Client: What is the target, and where is the site?

Consultant: It is the osmotically inducible protein OsmC from Puniceicoccales. The site is a strand near the end of the chain and the helical surface beside it.

Client: The target sequence is MVQMTVKYEGALRCKVSHEPSGQSFNTDAPIDNNGKGEAASPTDLCAAALGSCMATIIGMQMEKLGFDLTGMRIEVNKEMSNYKPRRIIKLSTEIWLPGKFDDITKRKIINAAKGCPVHHSLSSEIDKPVLIHWQ

The starting nanobody is QVQLQESGGGLVQAGGSLRLSCAASGRTDAIVIMAWFRQTPGKEREFVAAIRIGSGSTLYADSVKGRLTISRGNAKNTVSLQMNVLKPDDTAVYYCAAVIKDGYVYEAYWGQGTQVTVSS

Structure prediction before any mutation:
Amino acid sequence: MVQMTVKYEGALRCKVSHEPSGQSFNTDAPIDNNGKGEAASPTDLCAAALGSCMATIIGMQMEKLGFDLTGMRIEVNKEMSNYKPRRIIKLSTEIWLPGKFDDITKRKIINAAKGCPVHHSLSSEIDKPVLIHWQ
Amino acid sequence: QVQLQESGGGLVQAGGSLRLSCAASGRTDAIVIMAWFRQTPGKEREFVAAIRIGSGSTLYADSVKGRLTISRGNAKNTVSLQMNVLKPDDTAVYYCAAVIKDGYVYEAYWGQGTQVTVSS
């Protein structure tokens, strides 16, 4: 069990603490929702969670097989509804991997990506396509 | 795997025309989109045109509308880019791309590129 502590500090800002490590970070509301846009918003954290989860699960699974994927780059684009209720409607993930792979290895990378816990945990109503760019 | 081979590039005078072709081989039955991109030295690769294989619907970058046309080629698993009224600004390496769908996971494959040079 992991405890997270969130303190509202006013002005639509929060301090988020990860209790096991003692690390913390701030959130802010975006400029288009009455914030200053000086830190990631709560819905931006959903995108960051998805991208970091993809990189981590692919890295973990493929490094067990002897591949060095240092330099893997992931971009996640977040789209919000233009209607109520305000929600994330799409999180598009794009992945660039260092190097070329044969067909068997490409399938292993795809299978690793399909194991991403954040992708499985985020609402099925969010469109979450994953695009892998092969060299 | 999908392999892509571009052809039809070359040198042409401004105002001229070229027709690029891209042939896909390998696991072509899963291709959902084919597209053309282009790249000039020192710049990022830029979208030119795409065609959705199932519906045939097309999408174009604003900079090429009315001059460049993407279509299915005569041979199976080919697409063409008809390039009319060419300008020196169209000089670039043109890359074919194919997108394969496997559920929510997509794969993009890229060709090696073909040079188009438009002289003034």
């Amino acid at each position: 069990m992991v405890q997270m502590t969130v303190k509202y500090e006013g002005a639509l800002r929060c301090k988020v603490s990860h209790e096991p490590s003692g690390q913390s970070f701030n959130t802010d509301a975006p400029i288009d929702n009455n914030g200053k846009g000086e830190a990631a918003s709560p819905t931006d954290l959903c995108a960051a969670a998805l991208g970091s989860c993809m990189a981590t699960i692919i890295g973990m699974q493929m490094e067990k097989l002897g591949f060095d994927l240092t330099g893997m780059r992931i971009e996640v684009n977040k789209e919000m509804s233009n209607y109520k209720p305000r929600r994330i409607i799409k999180l598009s993930t794009e992945i660039w991997l260092p190097g070329k792979f044969d067909d068997i290895t490409k399938r292993k990378i795809i299978n690793a990506a399909k194991g991403c816990p954040v992708h499985h945990s985020l609402s099925s109503e969010i469109d979450k396509p994953v695009l892998i760019h092969w060299q | 795997q999908v392999q892509l081979q571009e052809s039809g590039g070359g040198l042409v005078q401004a105002g001229g025309s070229l027709r690029l072709s891209c042939a896909a081989s390998g696991r072509t039955d899963a291709i959902v989109i084919m597209a053309w991109f282009r790249q000039t030295p020192g710049k990022e690769r830029e979208f030119v045109a795409a065609i959705r294989i199932g519906s045939g619907s097309t999408l174009y970058a604003d900079s090429v509308k009315g001059r460049l046309t993407i279509s299915r080629g005569n041979a199976k698993n080919t697409v063409s880019l008809q390039m009319n009224v060419l300008k020196p600004d169209d000089t670039a390496v043109y890359y074919c791309a194919a997108v394969i769908k496997d559920g929510y996971v997509y794969e993009a494959y890229w060709g090696q590129g073909t040079q188009v040079t438009v002289s003034s």

How do they meet?

Consultant: Mainly through the binder's CDR3, which pairs its backbone with target V130, I132 and W134. Numbering is sequential along each chain, with no antibody scheme. Edits are to the binder, and the residues they touch are the target's. All structures and effects here are computed predictions, judged at the interface rather than measured.

Client: Take A108P with Y109V. A108 makes backbone hydrogen bonds to I132 and W134 and touches H133, while Y109 rests on W134.

Consultant: The pair is predicted to weaken binding greatly against the incumbent, our best design so far. No reliable pose emerges. Proline lacks an amide hydrogen, so it may break the strand pairing.

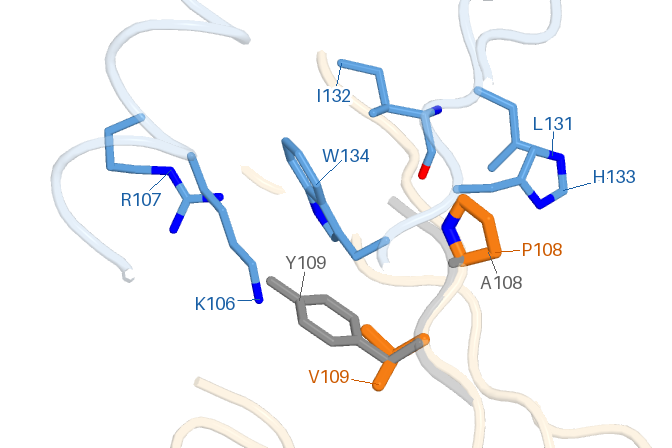
A108P and Y109V overlaid on the incumbent's pose near target I132, H133 and W134, with old side chains gray, new ones orange and target residues blue. In every panel, a dashed line is a polar contact in that particular model; the text counts only contacts that most of the models share.

Client: And A108W, at that same strand-pairing alanine?

Consultant: It is predicted to be harmful. Tryptophan reaches L131 and keeps the I132 bond, but loses H133 and W134. Its bulk probably disturbs the pairing.

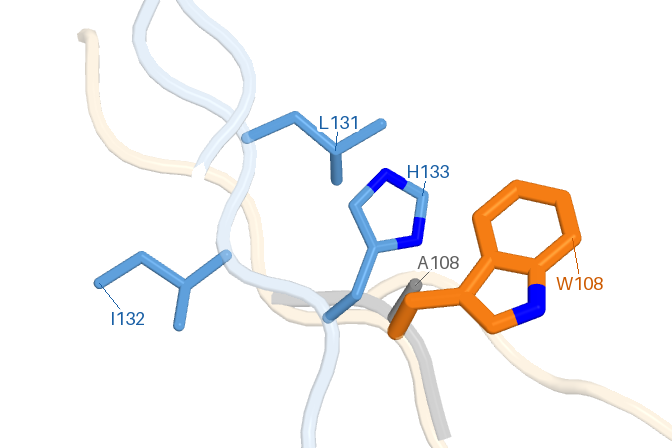
A108W beside target L131, I132 and H133.

Client: Binder E107 forms a salt bridge with target R107, lies against I110 and W134, and hydrogen-bonds to W134. What about E107M?

Consultant: That is predicted to be severely damaging, leaving the placement uncertain. Methionine offers greasy contact, but presumably cannot replace the carboxylate's polar interactions.

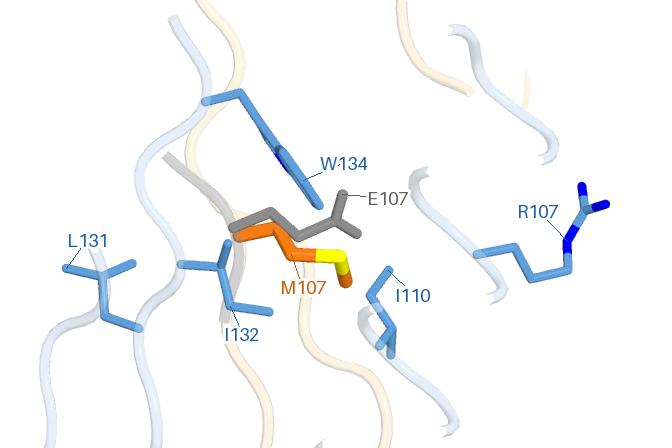
E107M near target R107, I110 and W134.

Client: What of Y106T, E107D and Y109W? Y106 covers P129 and L131 and bonds through its backbone to V130 and I132. The other two meet W134.

Consultant: Together they are predicted to weaken binding sharply, with no dependable pose. Aspartate keeps the charge with less reach and threonine removes a ring, but the causes cannot be separated.

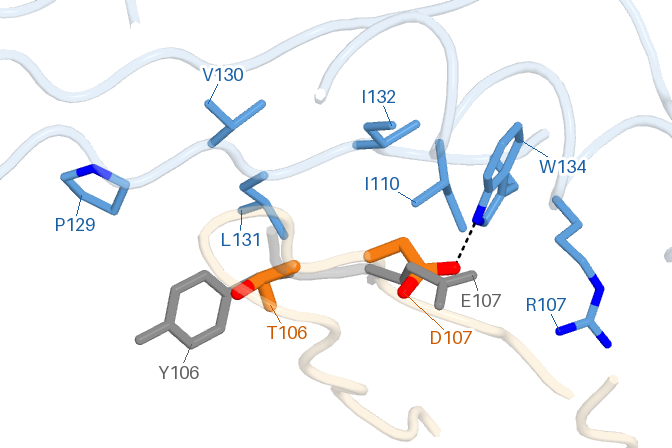
E107D and Y106T near target R107, P129, L131 and W134.

Client: How does E107L fare, replacing the glutamate that meets R107 and W134?

Consultant: It is predicted to be very harmful, and the pose is unresolved. As with methionine, hydrophobic bulk seems a poor substitute for the acid.

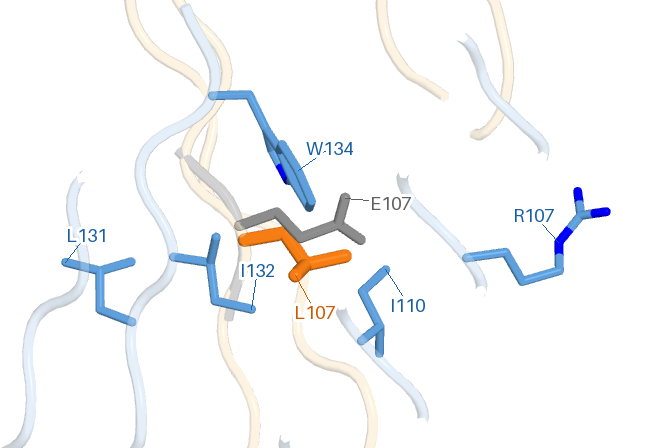
E107L near target R107, I110 and W134.

Client: And Y109V alone, changing the ring against W134?

Consultant: Binding is predicted to weaken. Valine only grazes W134. Binder Y104 gains a hydrogen bond to the K114 backbone and binder V105 reaches I132, but these apparently do not compensate.

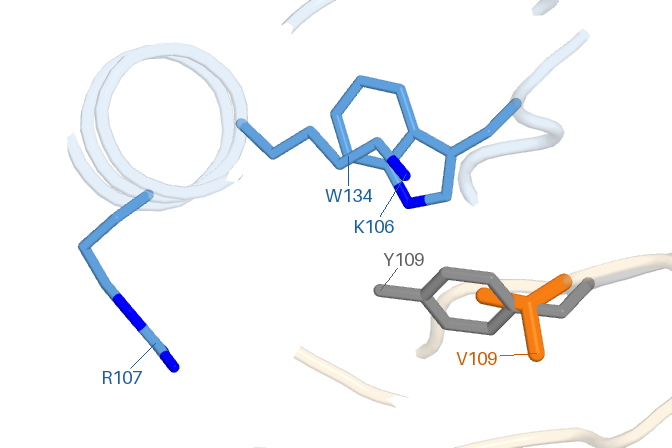
Y109V near target K106, R107 and W134.

Client: Consider Y106T with A108H, both at residues paired with the target strand.

Consultant: This variant is predicted to be highly damaging and has no trustworthy pose. Losing tyrosine's cover over P129 and L131 could matter, as could histidine's ring.

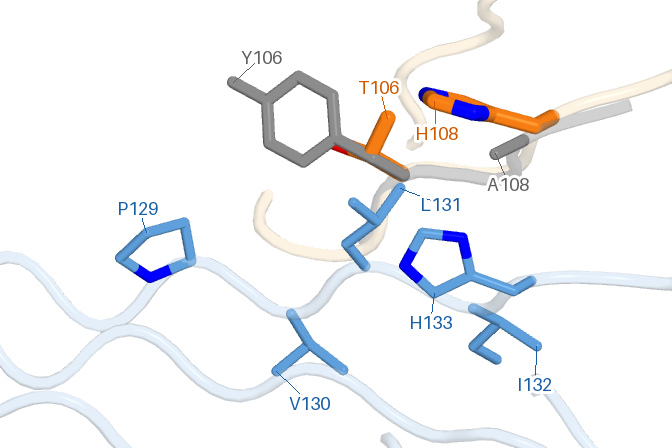
Y106T and A108H along target P129 to H133.

Client: What about V105D with E107I? V105 sits against I110 and K114, and E107 pairs with R107.

Consultant: They are predicted to weaken binding severely, with no convincing placement. One puts charge against hydrophobic I110 and the other removes the acid, so either could be responsible.

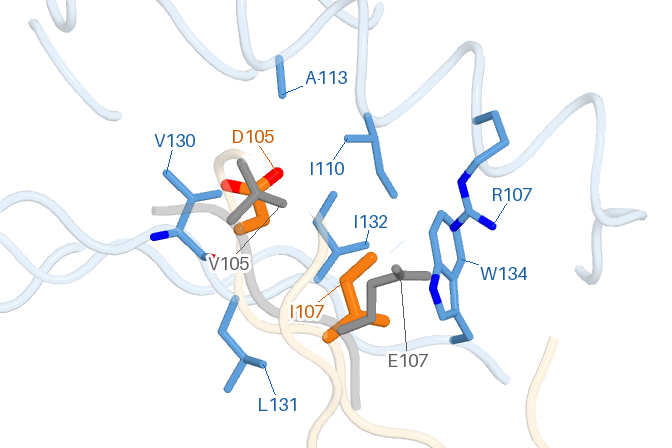
V105D and E107I overlaid on the incumbent's pose near target R107, I110 and V130.

Client: And V105I, at the valine touching I110 and K114?

Consultant: It is predicted to strengthen binding and becomes the incumbent. Isoleucine keeps both contacts and adds V130, probably filling the space between helix and strand better. The gain comes despite binder D102 losing its salt bridge to K114.

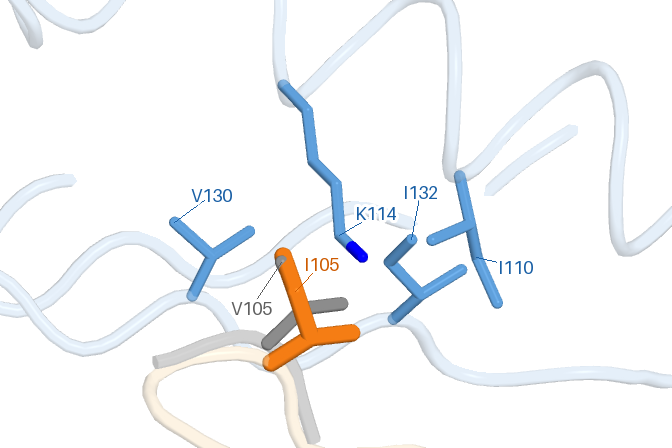
V105I among target I110, K114, V130 and I132.

Client: Y104 lies on H119 and V130, with a backbone bond to V130. What does Y104D do?

Consultant: The edit is predicted to be harmful. Aspartate merely brushes P129 and V130, likely too small and polar to replace the ring. New links from binder D102 to R107 and binder W110 to H133 do not rescue it.

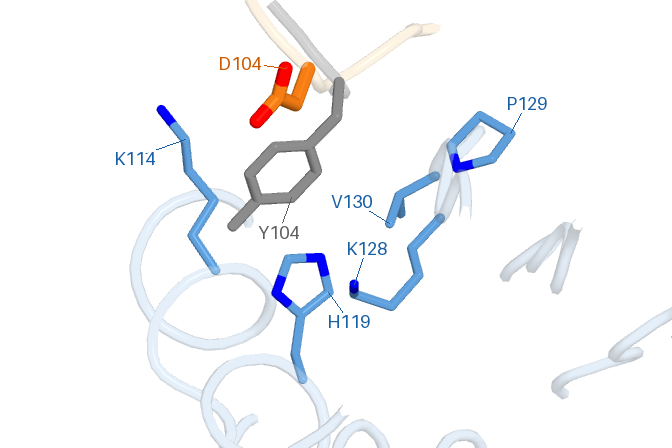
Y104D near target H119, P129 and V130.

Client: What about Y106P with E107L? Y106 now touches P129, V130 and L131, and E107 still meets R107 and W134.

Consultant: The combination is predicted to be very damaging, giving no credible pose. E107L alone fares similarly, so proline's share is unknown, though it would remove a backbone hydrogen-bond donor.

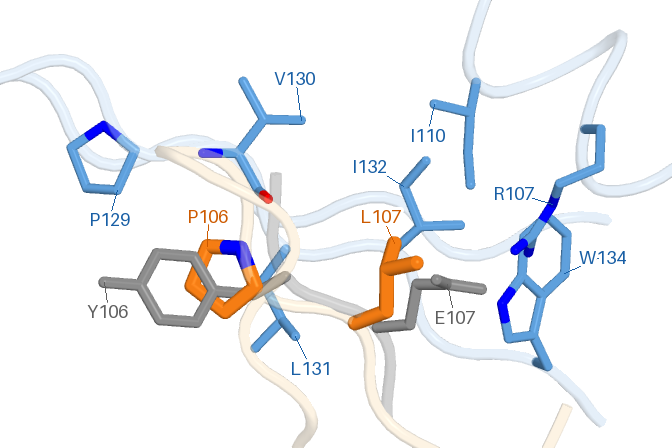
Y106P and E107L overlaid on the incumbent's pose near target R107, V130, I132 and W134.

Client: Take A30L with Y109M. A30, in CDR1, has no consistent target contact, and Y109 lies on W134.

Consultant: The pair is predicted to be advantageous, and both edits carry forward. Neither new residue touches the target consistently, so the contacts do not explain the gain.

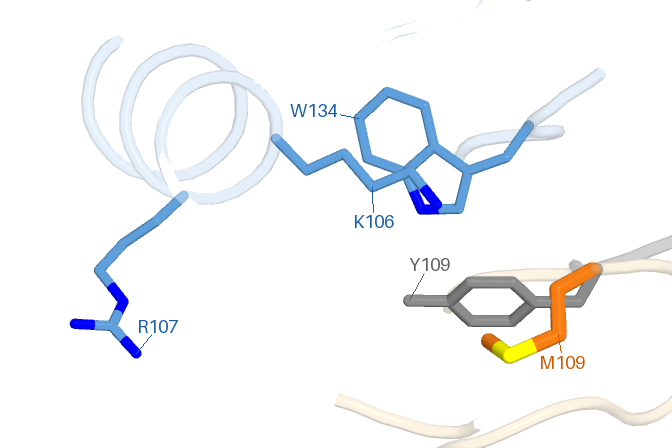
Y109M near target K106, R107 and W134.

Client: And I31L, A108L and M109Y? I31 and M109 make no lasting contact, while A108 now has only its backbone bonds to I132 and W134.

Consultant: This variant is predicted to be helpful and becomes the incumbent. L108 keeps both bonds and adds packing on H133, Y109 regains W134, and L31 makes no lasting contact. The added packing may help, but no single edit can be credited.

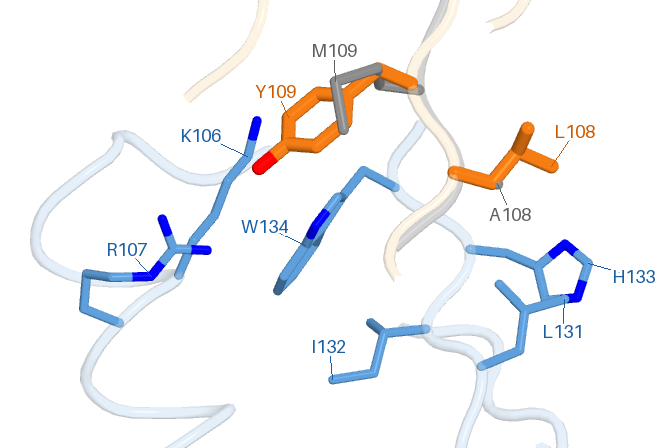
A108L and M109Y near target I132, H133 and W134.

Client: What of I105V, E107R and Y109M? I105 touches I110, K114 and V130. E107 now touches I110 and hydrogen-bonds to W134, where Y109 also rests.

Consultant: They are predicted to weaken binding drastically, and no pose is reliable. Arginine facing target R107 is a plausible cause, though the other edits may also cost packing.

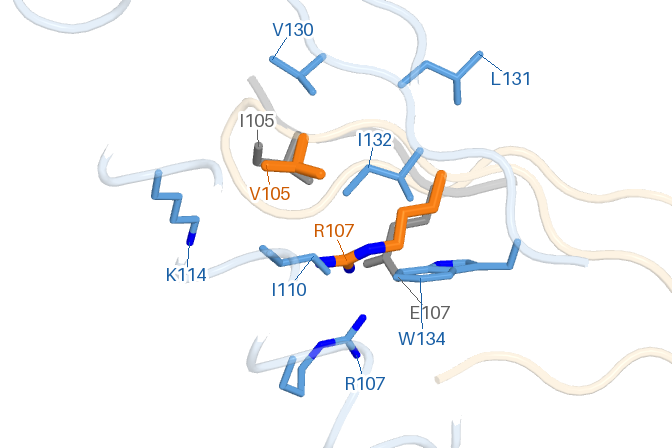
E107R and I105V overlaid on the incumbent's pose near target R107, I110 and W134.

Client: How about R27N with Y104L? R27, in CDR1, sits near the like-charged target R107, and Y104 covers H119 and V130.

Consultant: The pair is predicted to be strongly harmful. N27 has no stable contact, and L104 keeps only the backbone bond to V130. Lost ring packing probably outweighs any relief from repulsion, although neither edit is isolated.

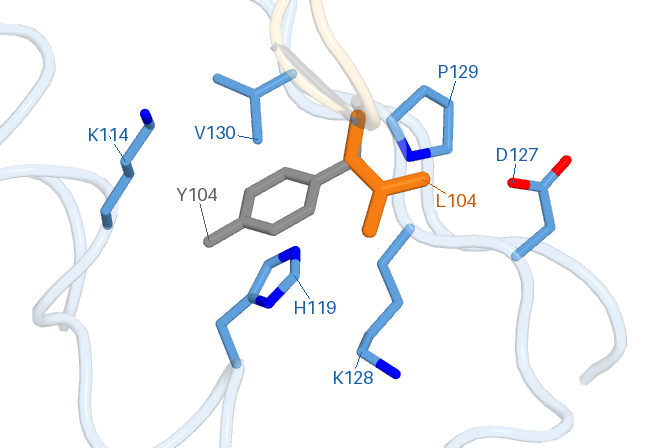
Y104L near target K114, H119 and V130.

Client: And I105L with Y106R? I105 contacts I110, K114 and V130, and Y106 spans P129 to L131.

Consultant: They are predicted to be damaging. L105 touches I110 and I132 but loses K114 and V130. R106 keeps the backbone bonds, yet packs only against L131. Pairing alone seems insufficient without well-fitting side chains.

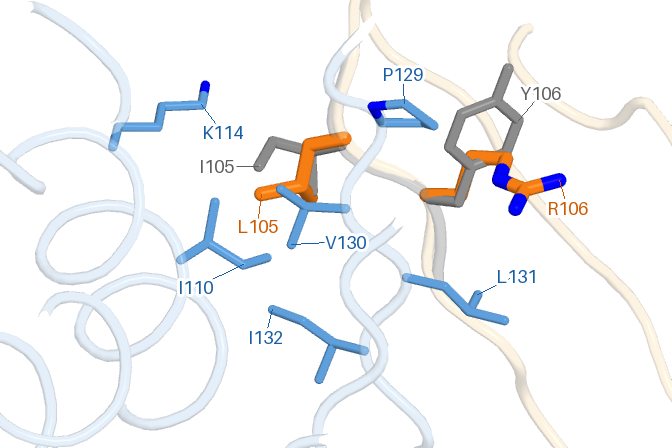
Y106R and I105L near target I110, K114 and P129 to I132.

Client: Which design is best overall?

Consultant: The one carrying A30L, I31L, V105I and A108L, with Y109 restored. It is predicted to bind far better than the start, with a confidently modelled interface.

Its sequence is QVQLQESGGGLVQAGGSLRLSCAASGRTDLLVIMAWFRQTPGKEREFVAAIRIGSGSTLYADSVKGRLTISRGNAKNTVSLQMNVLKPDDTAVYYCAAVIKDGYIYELYWGQGTQVTVSS

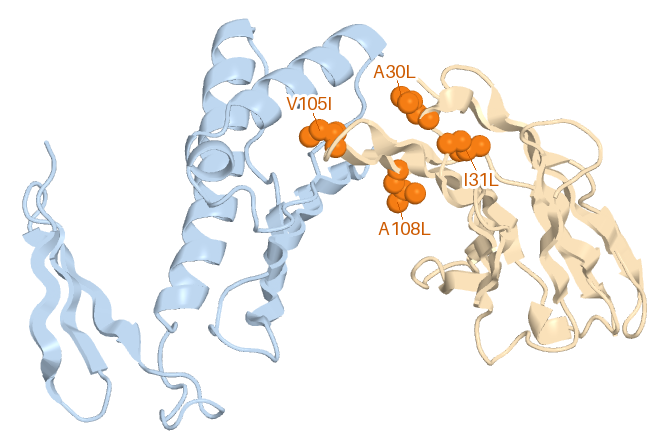
The final complex, with the target pale blue, the binder pale orange and side chains differing from the start as orange spheres.

Client: What does this target want from a binder?

Consultant: The predictions favor a CDR3 whose residues 104, 106 and 108 pair their backbones with target V130, I132 and W134. They favor tyrosine at 104 over H119 and V130, isoleucine at 105 between helix and strand, and tyrosine at 106 across P129 to L131. Glutamate stays at 107, hydrogen-bonded to W134, even though its salt bridge does not persist. Leucine fits at 108 against H133, while 109 accepts tyrosine or, in one combination, methionine.

They argue against replacing binder E107, losing the rings at 104 and 106, tryptophan at 108 and valine at 109. Proline in the paired stretch and charge at 105 also look risky, though both appear only alongside other edits.